# Substitutions in a minibinder against late endosomal/lysosomal adaptor and MAPK and MTOR activator 5

The target is late endosomal/lysosomal adaptor and MAPK and MTOR activator 5, from Sciaroidea.

Target sequence: MEQDIDNVLKGIMSSSTTVGCLVANNQGLCIEKRGDISPNTAGLATAILCQASKLEPNSNAPIVALETGKKTCLIHKHGITGVVYKEVAKQGAR

Starting binder: NDNIVTLIIRFGNKPPYRIRFKADELLEEASIDDNGILTLVFKFIDPNTGETIYTRVEIPKDGSPPTVYKYRKKDDDEEEIEVVQ

Backbone model:
Amino acid sequence: MEQDIDNVLKGIMSSSTTVGCLVANNQGLCIEKRGDISPNTAGLATAILCQASKLEPNSNAPIVALETGKKTCLIHKHGITGVVYKEVAKQGAR
Amino acid sequence: NDNIVTLIIRFGNKPPYRIRFKADELLEEASIDDNGILTLVFKFIDPNTGETIYTRVEIPKDGSPPTVYKYRKKDDDEEEIEVVQ
């Protein structure tokens, strides 16, 4: 039973700025997802992490973030790949 | 501006790699080409001209710094506007 993954994703989705999140295996297949995020993002995130890791191949897996004024996509691997999509609050004054 | 995307790649506590570019969406596509180069494509629609400008970020497998290209796509043709970084 994937209760630990479900509990983690539920906790992530409790933030009002989180639009979606997912977890992918090492082949880039979506294991679980919540919210407004495409399962195809799993393959994209895994590909990004794979190539980013080659910048420093002797290091642990990197944290990859794609930040805009309106959205943030955070990608991190700890055993499996996690992706969090956030929207910046509409009252963000910067 | 509001449409600036920052790609941040951080290994542990080391200073991160940072690449900034304009994009309308966070990510349009990702692919790996025949040379093992990861390509990320972002889209920006200029509100003044209606032009679609694409930003392509290429991350080579050999550890070279990422490069950024901007191009437009009209009538299924691609025209490179500038190479950044």

Every structure and binding outcome here comes from computation rather than experiment.

## Glu in place of Leu7

The binder gets glutamate in place of Leu7, a first-strand residue resting against target Leu66. Predicted binding is weaker, so the starting design remains the baseline. The variant has no reliable bound pose, plausibly because a charge is costly to bury against leucine.

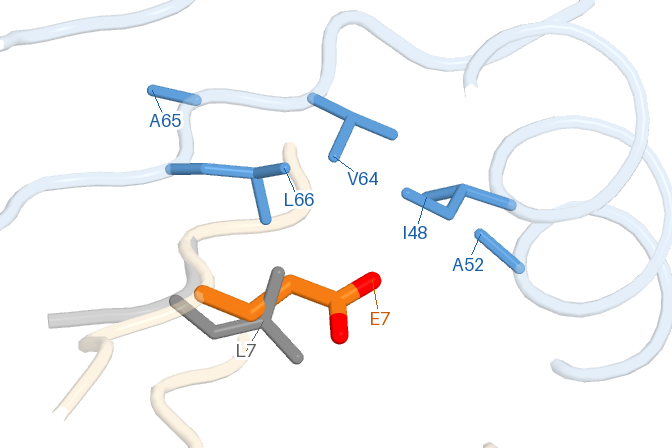
Glutamate (orange) in place of binder Leu7 (gray), with target Ile48, Val64 and Leu66 among the blue residues. Only one of the repeated predictions is pictured each time, with dashes for its possible hydrogen bonds; the description keeps to bonds found in a majority of the models.

## Val in place of Ile8

Binder Ile8 makes a backbone hydrogen bond with target Ala65 and leans on target Glu67. Valine in its place is predicted to be neutral and is not kept. The Glu67 contact goes but the hydrogen bond survives, suggesting that strand pairing matters more here than the side chain.

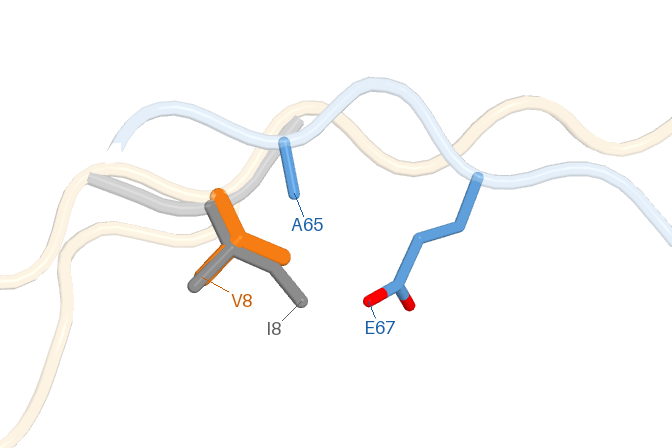
Valine in place of Ile8, beside target Ala65 and Glu67.

## Glu in place of Ile9, Arg in place of Lys61

Glutamate replaces binder Ile9, which nestles among target Ala52, Leu55, Pro62 and Val64, while arginine replaces Lys61, a loop residue without a lasting contact. Predicted binding is far weaker, and the baseline stands. No dependable pose emerges. A charge in that nonpolar pocket is the likelier cause, although neither substitution is tested alone.

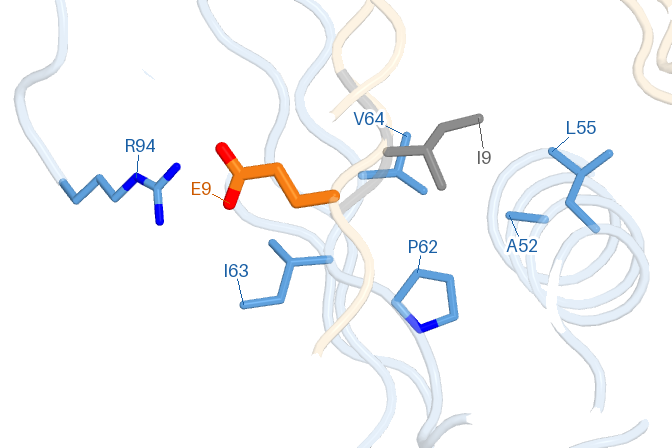
Glutamate in place of Ile9, among target Ala52, Leu55, Pro62 and Val64.

## Met in place of Phe11, Glu in place of Phe42

The binder's Phe11, here changed to methionine, reaches from a loop to target Ser53, Leu55, Glu56, Ser59 and Pro62. Its Phe42, changed to glutamate, meets target Leu66 from the fourth strand. The pair is predicted to be deleterious and is dropped. The complex cannot be modelled confidently, and losing either ring's packing could be responsible.

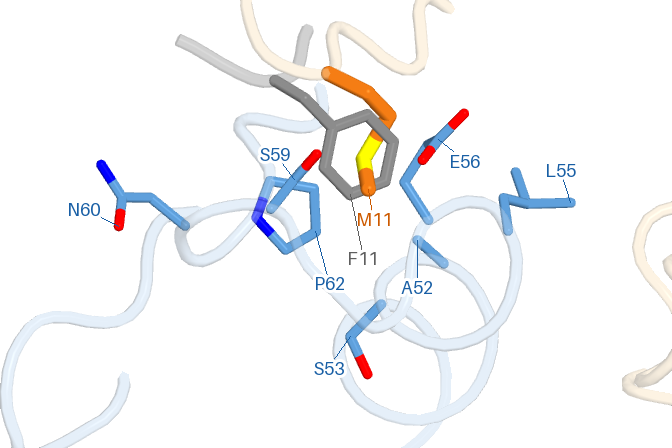
Methionine in place of Phe11, near target Leu55, Glu56 and Pro62.

## Ile in place of Phe11, His in place of Leu26

Isoleucine now takes the same Phe11 site, and histidine replaces binder Leu26, a loop residue touching target Leu66 and Tyr85. Predicted binding is weaker, leaving the baseline unchanged. With no trustworthy pose, the reason is a guess: branched isoleucine may fit the ring's space poorly, or histidine may be too polar.

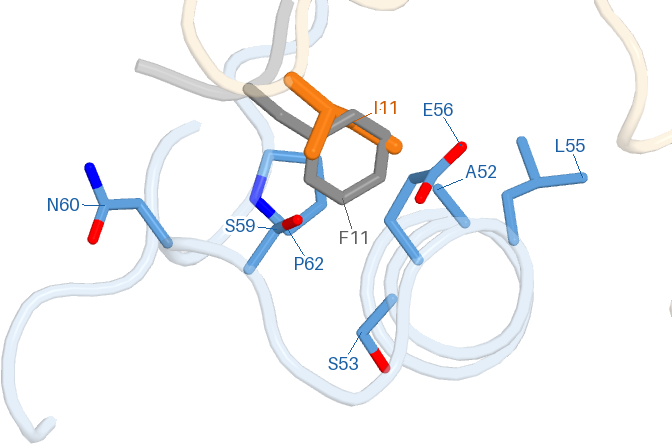
Isoleucine in place of Phe11, near target Leu55, Glu56 and Pro62.

## Met in place of Ile32

Ile32, on the binder's third strand, only grazes target Gln51. With methionine in its place the modelled interface improves, and this variant becomes the baseline.

Met32 hydrogen-bonds through its backbone to target Gln51 and lies against Lys54 and Leu55 on the same helix. A longer, unbranched side chain probably reaches surface that isoleucine cannot. Binder Leu38 also gains target Ala52 and binder Lys61 gains target Leu55, while binder Leu26 loses target Tyr85.

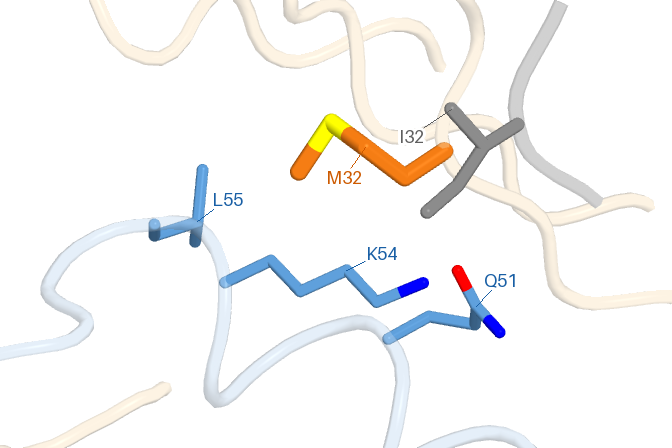
Methionine in place of Ile32, with the old binder overlaid on the new pose, beside target Gln51, Lys54 and Leu55.

## Arg in place of Tyr17, Val of Ile19, Phe of Leu26, Lys of Leu27

On the binder's second strand, arginine replaces Tyr17, which touches target Leu55 and hydrogen-bonds to target Glu56, and valine replaces Ile19. In a loop, phenylalanine replaces Leu26 and lysine replaces Leu27, which covers target Leu44 and Ile48. Neither Ile19 nor Leu26 holds a steady contact in this baseline. Predicted binding is stronger, and all four carry forward.

Arg17 keeps the Leu55 contact and forms a salt bridge with Glu56. Phe26 takes over Leu44 and Ile48, while Val19 and Lys27 make no lasting contact. The charge pair and aromatic packing are both plausible contributors, but their effects cannot be separated.

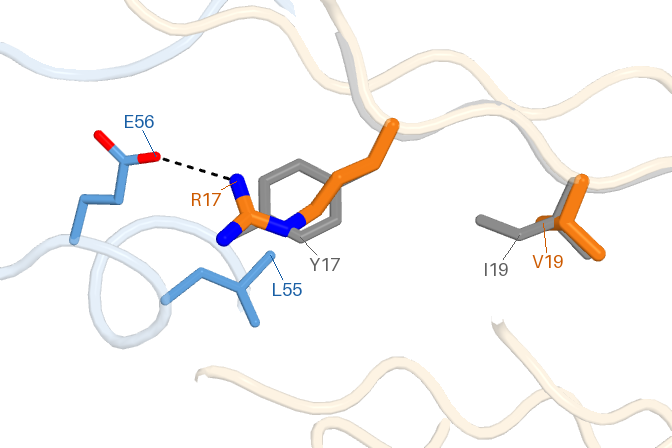
Arginine in place of Tyr17 and valine in place of Ile19, with target Leu55 and Glu56.

## Glu in place of Thr6, Lys of Arg17, Val of Phe26, Glu of Ser31

Glutamates replace binder Thr6, whose backbone pairs with target Glu67, and Ser31, which brushes target Gln51. Lysine replaces Arg17 at target Leu55 and Glu56, and valine replaces Phe26 at target Leu44 and Ile48. The modelled interface deteriorates, so none is kept.

Glu6 retains the backbone bond but brings a like charge close to Glu67. Lys17 lacks the salt bridge, Val26 no longer reaches Ile48, and Glu31 stays peripheral. Repulsion and shorter reach may both contribute.

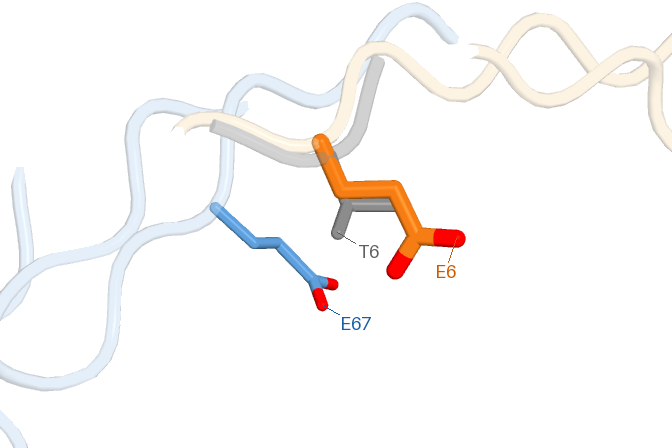
Glutamate in place of Thr6, next to target Glu67.

## Val in place of Glu28, Leu of Ser31, Tyr of Met32, Phe of Ile59

Along the binder's third strand, valine replaces Glu28, which touches target Leu44; leucine replaces Ser31, near target Gln51; and tyrosine replaces Met32, which engages target Gln51, Lys54 and Leu55. On the fifth strand, phenylalanine replaces Ile59, another partner of Leu55. The set is predicted to be strongly deleterious and is discarded.

Val28 and Phe59 keep the old contacts, and Leu31 gains target Ala47 and Ile48. Tyr32, however, merely skims Gln51, and binder Ala30 and Lys61 lose contacts too. Bulkier residues may keep the sheet from settling against the helix.

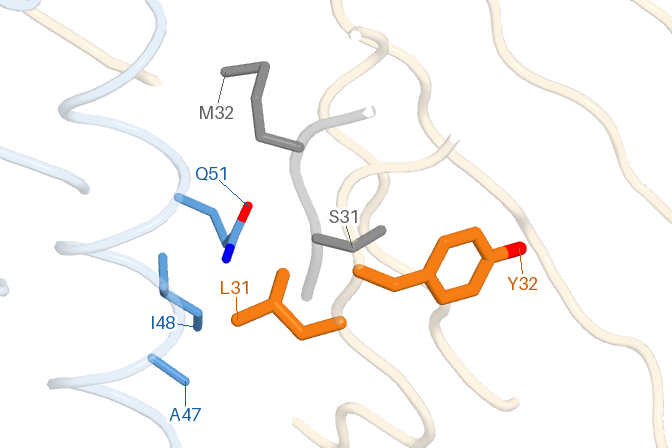
Tyrosine in place of Met32 and leucine in place of Ser31, with the old binder overlaid on the new pose, near target Ala47, Ile48 and Gln51.

## Arg in place of Phe26

This variant has only arginine in place of binder Phe26, the ring covering target Leu44 and Ile48. Predicted binding is weaker, so phenylalanine stays. Arg26 finds no stable partner, and a new hydrogen bond from binder Glu25 to target Thr68 apparently cannot compensate. The patch seems to need nonpolar cover.

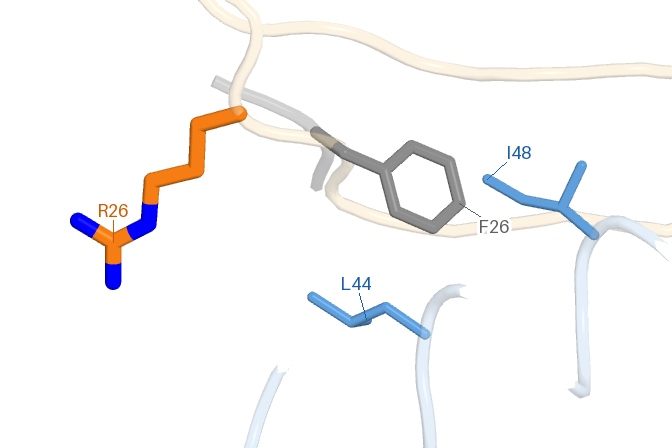
Arginine in place of Phe26, with target Leu44 and Ile48.

## Pro in place of Lys27, Val in place of Ala30

Proline replaces binder Lys27, which has no steady partner, and valine replaces Ala30, which touches target Gln51 from the third strand. Together they are predicted to be beneficial, and both join the baseline.

Pro27 sits against target Leu44 and Ile48, and Val30 spans target Ala47, Ile48 and Gln51. Binder Glu25 also gains target Thr68 and a hydrogen bond to target Tyr85, although binder Asp2 and Val5 lose contacts. Fuller nonpolar coverage of the helix probably helps, and proline may stiffen the loop, but neither substitution can be credited alone.

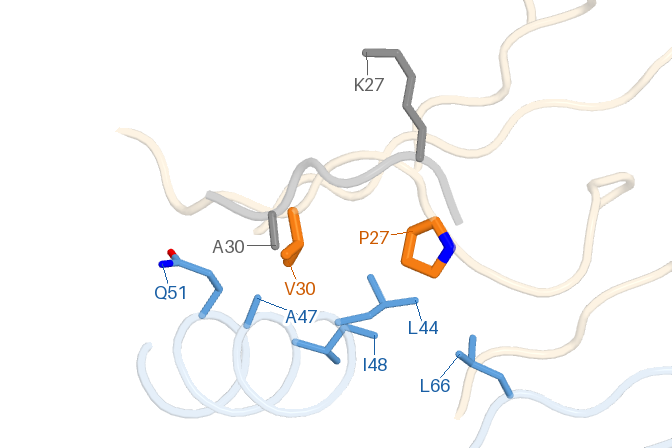
Valine in place of Ala30 and proline in place of Lys27, with target Leu44, Ala47, Ile48 and Gln51.

## Ser in place of Glu29

Glu29 lies on the binder's third strand without engaging the target. Serine in its place leaves predicted binding essentially unchanged and is not adopted. Ser29 makes no lasting contact either, which probably explains the tolerance.

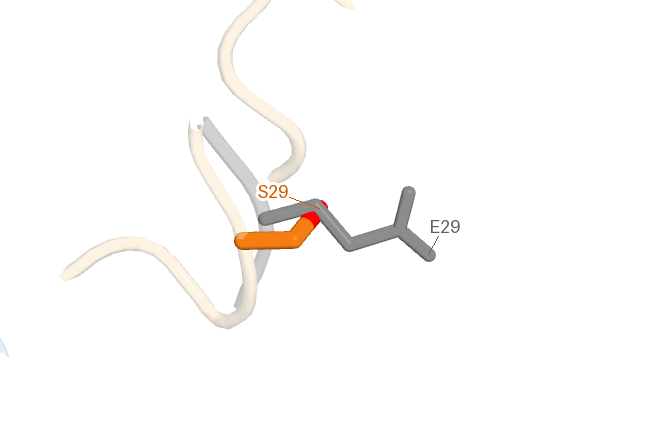
Serine in place of Glu29, with no target residue close enough to show.

## Lys in place of Pro65, Gly in place of Asp76

Lysine replaces Pro65 and glycine replaces Asp76, both binder loop residues without steady target contacts. The pair is predicted to be neutral, and the baseline stays. Neither new residue engages the target, so their altered charge and flexibility presumably matter little to the interface.

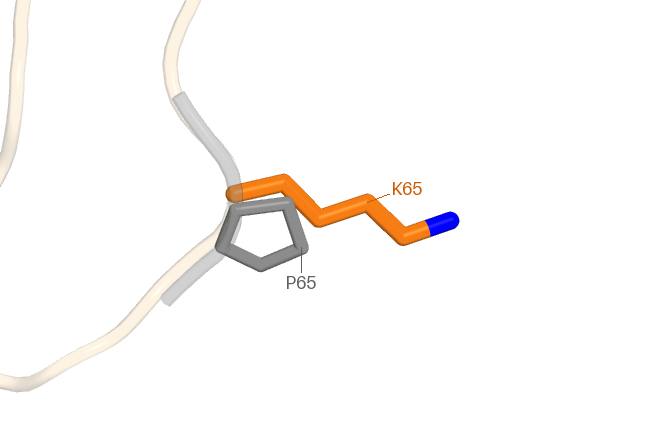
Lysine in place of Pro65, with no target residue near enough to draw.

## Glu in place of Ile4, Arg of Lys14, Lys of Arg17, Lys of Glu25

Glutamate replaces binder Ile4, which skims target Glu67 through Gly69. Arginine replaces Lys14 and lysine replaces Arg17, both salt-bridge partners of target Glu56. Another lysine replaces Glu25, which contacts target Thr68 and Tyr85. The modelled interface deteriorates, and the set is dropped.

Glu4 remains marginal and Arg14 keeps its bridge. Lys17 again forms none, and Lys25 loses glutamate's contacts, including the Tyr85 hydrogen bond. Either loss could account for the result.

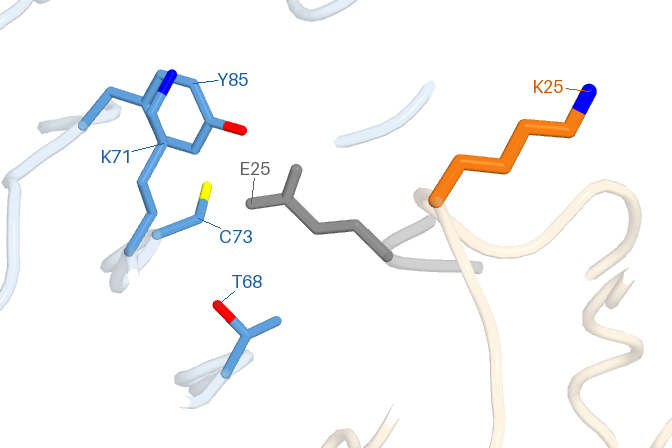
Lysine in place of Glu25, near target Thr68, Lys71, Cys73 and Tyr85.

## Tyr in place of Phe11

Tyrosine in place of binder Phe11 adds a hydroxyl to the ring lying among target Ser53, Leu55, Glu56, Ser59 and Pro62. Predicted binding is weaker, so Phe11 is retained.

Tyr11 hydrogen-bonds to the backbone of target Ala52 but leaves Ser53 and Leu55, while binder Ile9 loses target Ala52, Leu55 and Pro62. Accommodating the hydroxyl seems to cost more packing than the bond repays.

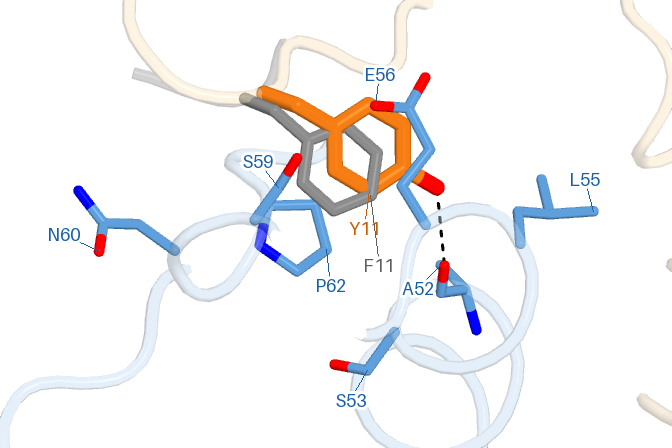
Tyrosine in place of Phe11, among target Ala52, Leu55, Glu56 and Pro62.

## Met in place of Asn1, Met of Lys14, Asp of Phe26, Gln of Leu38

Methionines replace binder Asn1, which has no steady contact, and Lys14, which pairs with target Glu56. Aspartate replaces Phe26, now against target Leu44, Leu66, Cys73 and Tyr85. Glutamine replaces Leu38, which meets target Gln51, Ala52 and Leu55 from the fourth strand.

Predicted binding is far weaker, and the baseline holds. No reliable pose is found, plausibly because a salt bridge and two hydrophobic side chains disappear together.

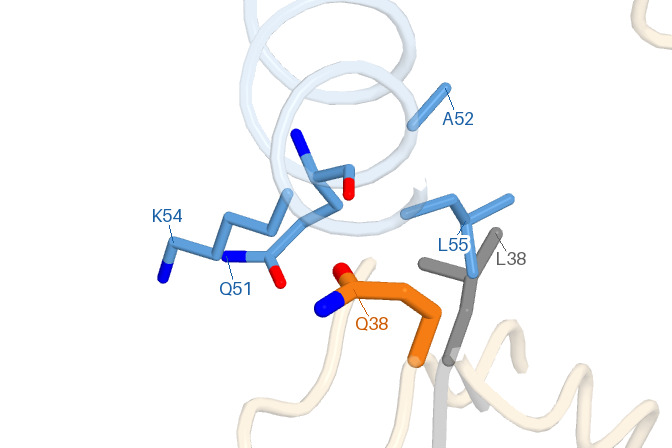
Glutamine in place of Leu38, near target Gln51, Ala52, Lys54 and Leu55.

## The resulting design

The best design overall carries Arg17, Val19, Phe26, Pro27, Val30 and Met32. Its interface is modelled with confidence, and predicted binding is far stronger than at the start.

Final binder: NDNIVTLIIRFGNKPPRRVRFKADEFPEEVSMDDNGILTLVFKFIDPNTGETIYTRVEIPKDGSPPTVYKYRKKDDDEEEIEVVQ

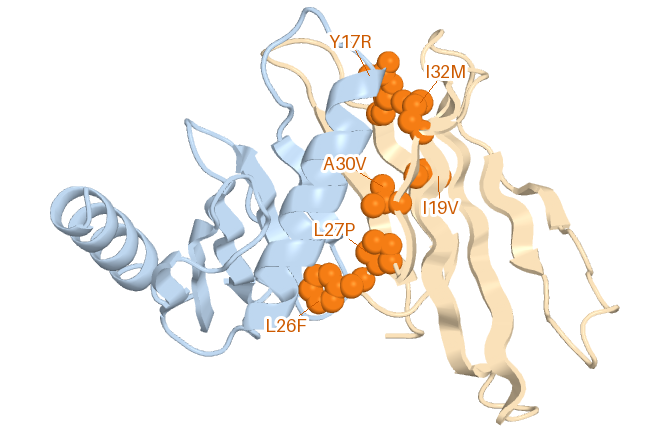
The final complex, with the target pale blue, the binder pale orange and the side chains that differ from the start as orange spheres.

## What this target wants from a binder

The predictions favor backbone pairing of binder residues 6, 8 and 10 with target Glu67, Ala65 and Ile63, flanked by nonpolar Leu7 and Ile9, with Phe42 also covering target Leu66. At binder position 11 they favor phenylalanine, even over tyrosine.

Along the target's helix, they favor hydrophobic cover: Phe26, Pro27 and Val30 around target Leu44 and Ile48, then Met32, Leu38 and Ile59 around target Leu55. At the edges, the best model pairs binder Lys14 and Arg17 with target Glu56, and binder Glu25 with target Tyr85.

Single substitutions argue against glutamate at binder position 7 and arginine at 26. Combined ones suggest, less firmly, avoiding charged or polar residues at 9, 38 and 42, an acid at 6, lysine at 17 or 25, and tyrosine at 32. The changes tried at 29, 65 and 76 make no appreciable difference to predicted binding.